The target is an SRPBCC family protein.

Target sequence: MKAATLLPLALATGVVSAGQPIAMAQTTALPAHVSNSFQFVVPTPLSRASALFGPEGERCWAGKHWKPEFVHPQPAEDVQGAVFTVQHGPHKSVWVNTVFDRVGGRMQYVSFIPDALVFTVEVRLSVLAPSSTKVEVTYVRTALDVAANEDVLAMGKQDAESGPEWQRSIEECLAAERKAAKQ

Starting minibinder sequence: YELTEEQQERIKELIRKFTKSGGEDSSAAFSEFVEYLRKVIDEHGEHYKMGDINYIFFYFLQLLN

All structures and changes in binding described here are computational predictions, not experimental observations.

## Variant 1

S27→Y/G51→V/Y55→S comes out far behind the starting design, which remains the reference. In that design, binder S27 hydrogen-bonds to target E161, G51 makes a backbone-to-backbone hydrogen bond with target A62, and Y55 rests against target H65. The model cannot place the variant reliably. Crowding at 27 or 51, or lost packing at 55, could be responsible, but the effects cannot be separated.

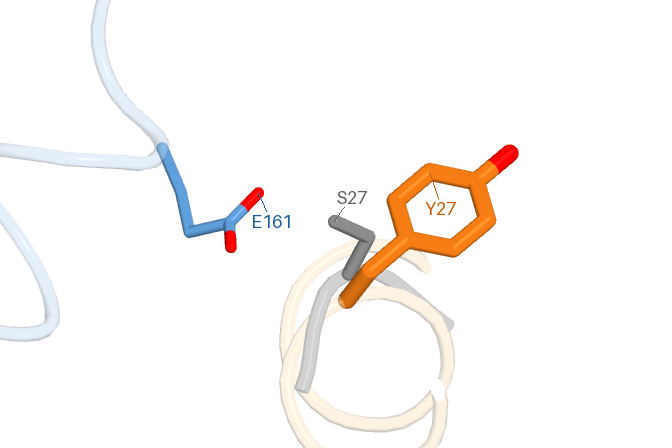
S27→Y near target E161, overlaid on the reference pose, with the old side chain gray, the new one orange and target residues blue. The close-ups each come from a single predicted structure, whose polar contacts are dashed; some don't hold up in repeat predictions, and the text doesn't count them.

## Variant 2

S26→T leaves predicted binding essentially unchanged and is not kept. The serine, in binder helix 2, only grazes target K157 and E161. Threonine packs against K157, and binder H47 gains packing with target E172, without a net benefit.

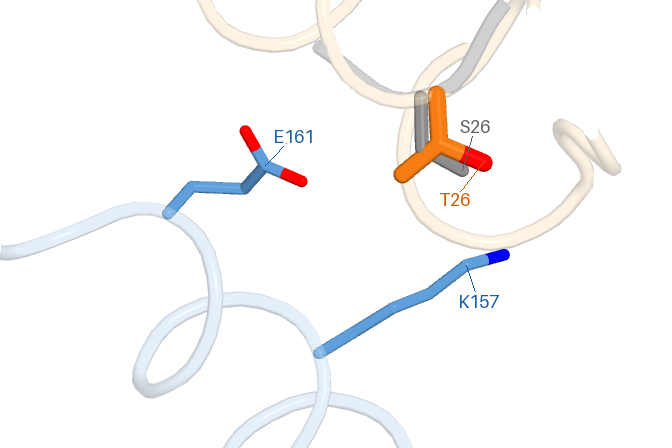
S26→T with target K157 and E161.

## Variant 3

M50→I is predicted to boost binding and becomes the reference. In binder helix 3, methionine packs against target E165 and W166 and has a backbone hydrogen bond to S169. Isoleucine keeps these and adds packing with target W61 and S169, although binder F58 loses contact with target H88. The compact, branched side chain probably fits better beside the tryptophans.

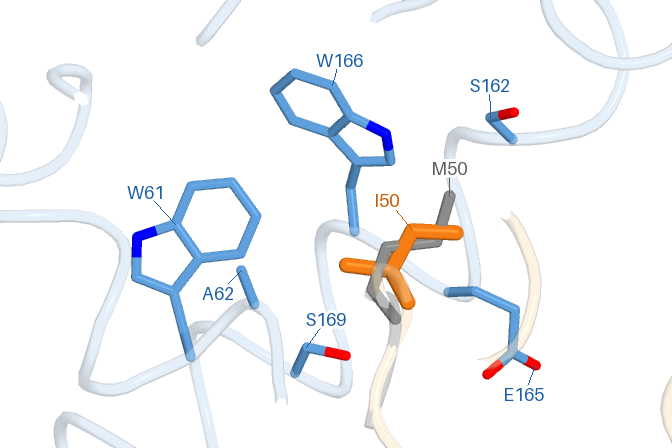
M50→I with target W61, E165, W166 and S169.

## Variant 4

By the model, S26→Y/D52→Y/N65→E is far less likely to bind, so the reference stands. Each original residue makes a hydrogen bond in the reference: S26 to target K157, D52 to target H65, and N65 to target D151. No dependable pose emerges for the variant. The tyrosines may be too bulky and glutamate may repel D151, but this variant isolates neither effect.

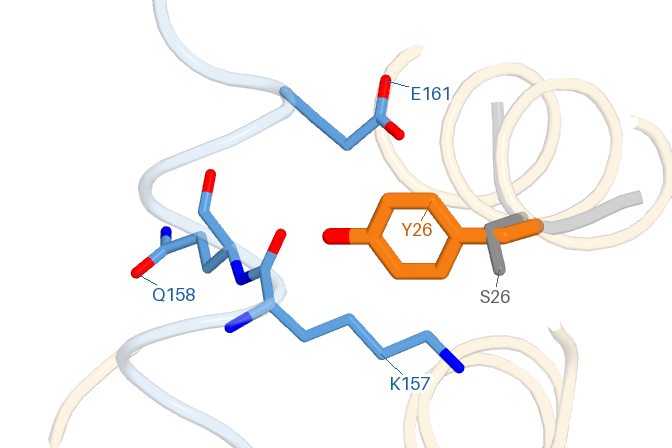
S26→Y overlaid on the reference pose, with target K157, Q158 and E161.

## Variant 5

T19→L comes out behind in the prediction and is set aside. Threonine, in binder helix 1, has a backbone hydrogen bond to target K157, whereas leucine lies against target A154. The binder shifts, and its N65 loses the hydrogen bond to target D151. In this background, the new nonpolar contact apparently does not repay those losses.

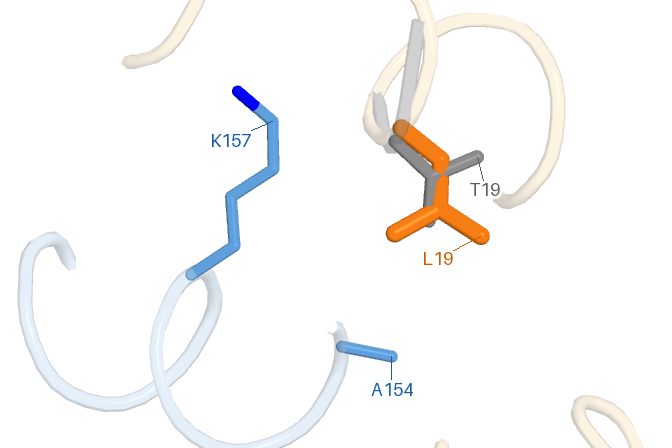
T19→L with target A154 and K157, the old binder overlaid on the new pose.

## Variant 6

D52→L is computed to be strongly unfavorable and is dropped. The aspartate in binder helix 3 hydrogen-bonds to target H65, and with leucine the model finds no convincing placement. Leucine is similarly shaped but its side chain cannot hydrogen-bond, suggesting that this site needs a short polar group. That also fits the tyrosine in variant 4.

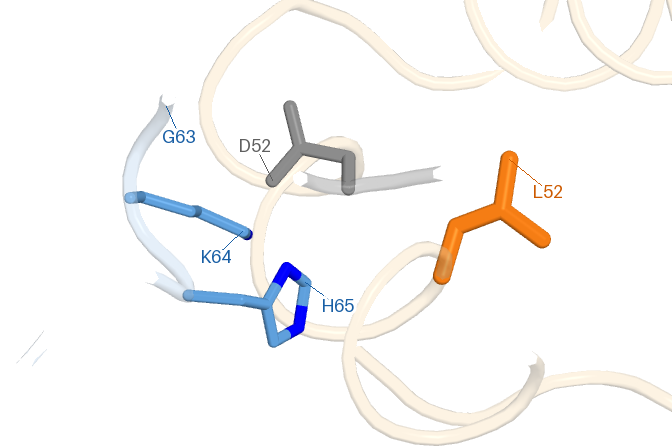
D52→L overlaid on the reference pose, with target G63, K64 and H65.

## Variant 7

K49→F comes out level with the reference and is not carried forward. This binder loop lysine lies against target W61 and G63, and phenylalanine also reaches A62 and S169. As the pose shifts, binder R38 gains a salt bridge with target E165 and binder F58 regains target H88, but binder S26 loses its bond to target K157. The gains and the loss may cancel.

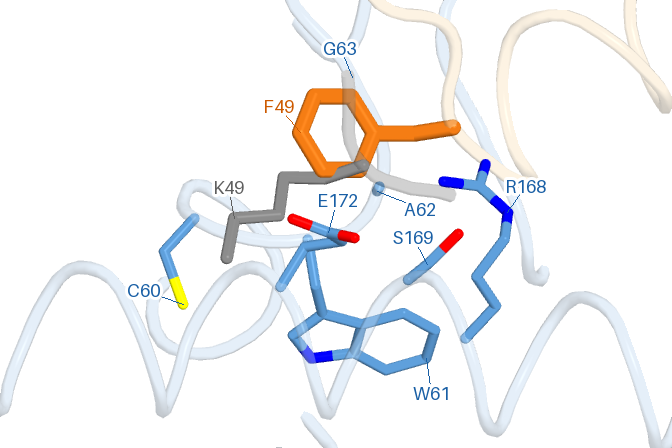
K49→F with target W61, A62, G63 and S169.

## Variant 8

I41→F comes out ahead in the prediction and is the new reference. Neither side chain at this helix 2 position contacts the target consistently here, though binder F58 recovers its packing against target H88. The larger ring might adjust the binder's internal packing, but the contacts do not establish a cause.

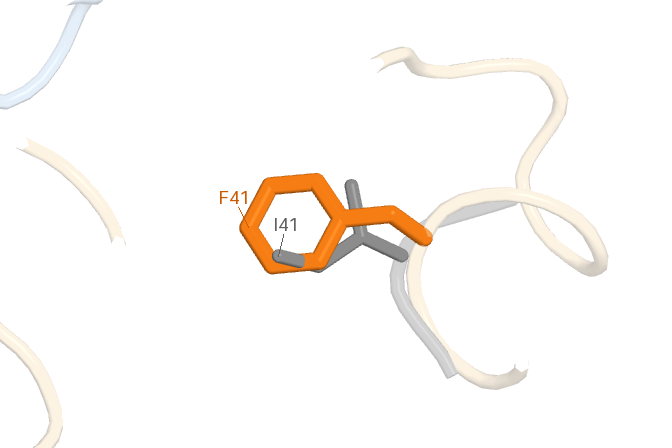
I41→F, with no target residue close enough to be drawn.

## Variant 9

Y59→V is computed to be favorable and joins the reference. Tyrosine, in binder helix 3, has no persistent target contact, and valine only brushes target H88 and G89. Elsewhere, binder K49, D52 and F57 gain packing with target A62, G63 and M155, respectively. Removing the large ring may let the helix settle closer.

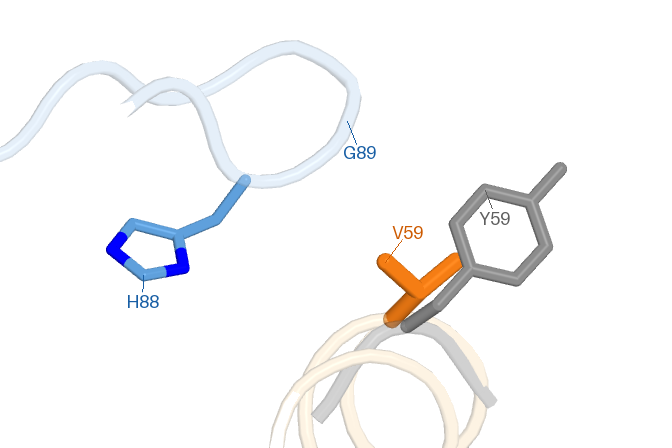
Y59→V with target H88 and G89.

## Variant 10

S26→Y alone is predicted to diminish binding sharply and is discarded. Serine's hydrogen bond to target K157 gives way to glancing contacts with K157, A160 and E161. Binder F18 and S21 each lose a hydrogen bond to K157 too, and binder F57 loses target M155, while binder T19 gains target A154. Since threonine is tolerated in variant 2, the ring's bulk probably disrupts the polar network around the lysine.

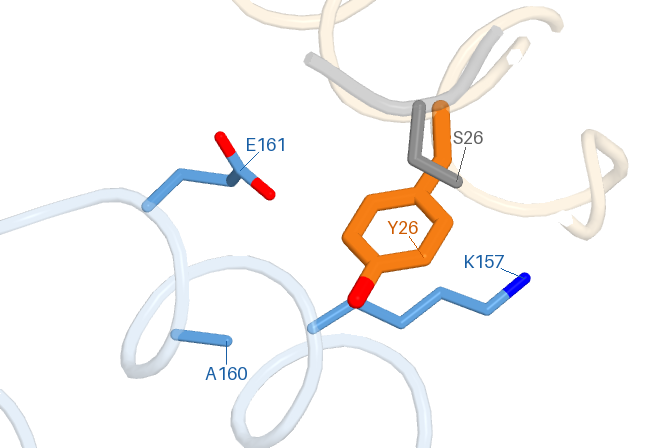
S26→Y with target K157, A160 and E161.

## Variant 11

With F57→Y, the binder is less likely to bind, by the model, and phenylalanine stays. This helix 3 ring packs against target A154, M155 and Q158. Tyrosine adds a hydrogen bond to the A154 backbone but gives up M155. Binder F18 and S21 each lose a bond to target K157, and binder K49 trades packing with target A62 for a bond to the target C60 backbone. Accommodating the hydroxyl seems to cost more than it returns.

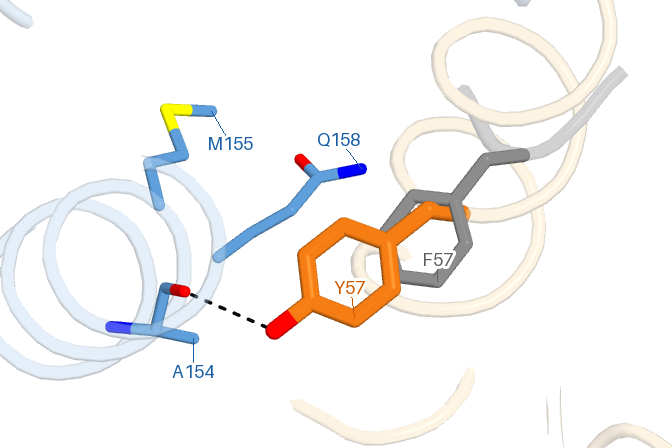
F57→Y with target A154, M155 and Q158.

## Variant 12

Y1→W is neutral in the prediction, leaving the reference as it is. Either ring at the binder's N-terminus only skims target K64, so the exchange probably has little to act on.

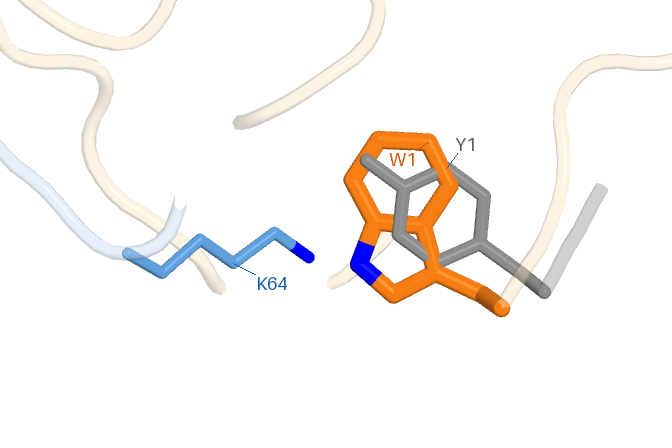
Y1→W with target K64.

## Variant 13

T19→W falls far behind in the prediction and is not kept. Tryptophan retains threonine's backbone hydrogen bond to target K157 and adds packing against L153, A154 and K157. These contacts do not explain the drop, though so large a ring may fit awkwardly against the target helix.

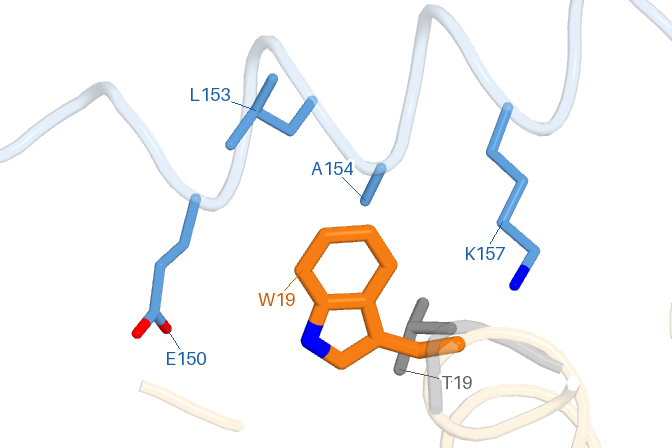
T19→W with target E150, L153, A154 and K157.

## Variant 14

The model finds S21→W strongly unfavorable, and serine is retained. This binder loop residue holds target K157 through both backbone and side chain, whereas tryptophan keeps only the backbone bond. The pose moves, bringing binder T19 against target A154 and binder L61 against target M155. That packing apparently cannot replace a small, well-placed hydroxyl.

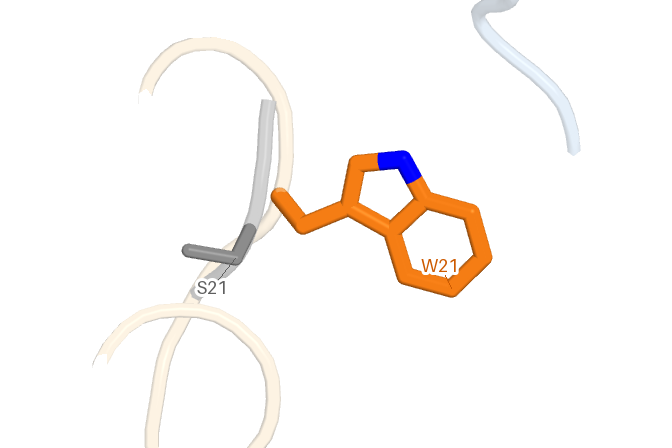
S21→W with the old binder overlaid on the new pose and no target residue close enough to be drawn.

## Variant 15

Y55→F makes no appreciable difference to predicted binding and is not adopted. Both rings, in binder helix 3, lie against target H65 and H88, suggesting that the hydroxyl is dispensable.

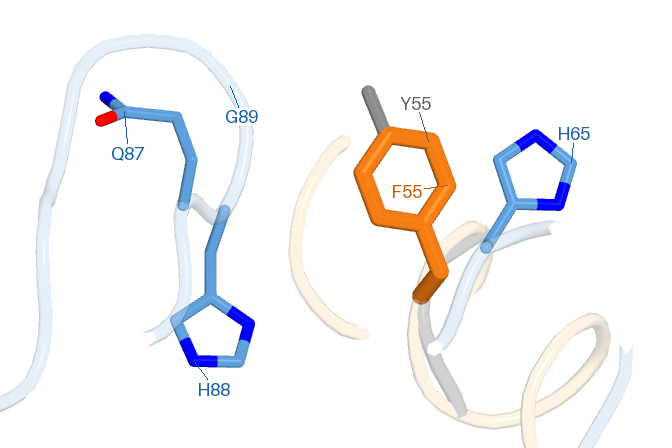
Y55→F with target H65, Q87, H88 and G89.

## Variant 16

Y1→M/T19→L/Y48→L comes out far ahead in the prediction and becomes the reference. Binder position 1 still only grazes target K64. Position 19 again exchanges its backbone bond to target K157 for packing against A154. Binder loop residue Y48 packs against and hydrogen-bonds to target E165 and R168, while leucine makes no lasting target contact.

Binder R38 gains a salt bridge with target E165, but like charges also approach: binder E35 nears target E165, and R38 nears target R168. Binder F18 and S21 each lose a bond to target K157, and binder F57 loses target M155. The contacts do not readily explain so large a gain, and no single mutation can be credited. T19→L is unfavorable alone in variant 5, so either its effect depends on context or the other mutations outweigh it.

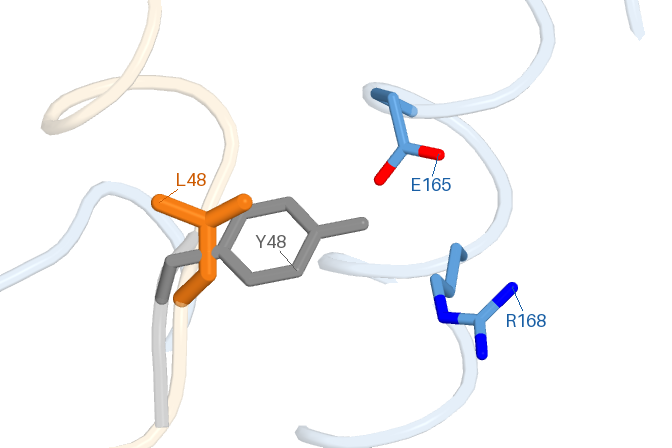
Y48→L with target E165 and R168.

## The resulting design

The best design in the prediction is variant 16, which carries Y1→M/T19→L/I41→F/Y48→L/M50→I/Y59→V. It comes out far ahead of the start, with a confidently modelled interface.

Final sequence: MELTEEQQERIKELIRKFLKSGGEDSSAAFSEFVEYLRKVFDEHGEHLKIGDINYIFFVFLQLLN

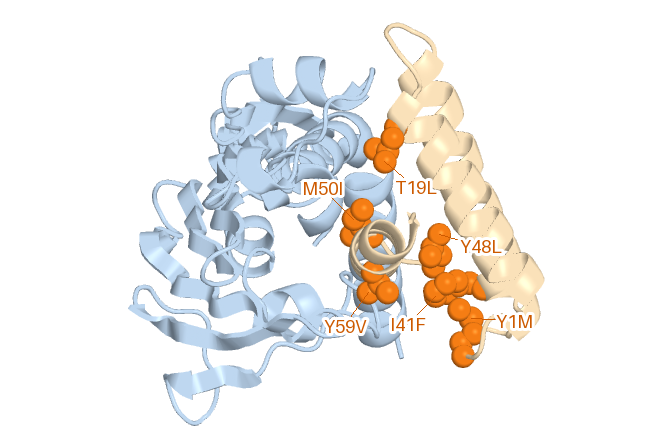
The whole final complex, with the target pale blue, the binder pale orange and side chains that differ from the start as orange spheres.

## What the target wants

The predictions favor an interface centered on binder helix 3. Position 50 suits a branched hydrophobic residue against target W61 and W166. Binder G51 bonds to the backbone of target A62, and position 52 favors aspartate for hydrogen bonding to target H65. Position 57 prefers phenylalanine to tyrosine beside target A154 and Q158, while either ring serves at 55. Binder F58 and L61, never varied, extend the packing toward target H88, M155 and A154.

Around target K157 and E161, the model favors small polar side chains at binder positions 21 and 26, and possibly 27, which is never changed alone. It also prefers valine to tyrosine at 59 and phenylalanine to isoleucine at 41, where the ring touches target H65 in the final complex. Binder M1, L19 and L48 are supported only as a set.

The predictions argue against large aromatic rings at 19, 21 and 26, and against leucine at 52. Added packing is not enough to improve predicted binding, particularly when it comes from a bulky residue near target K157.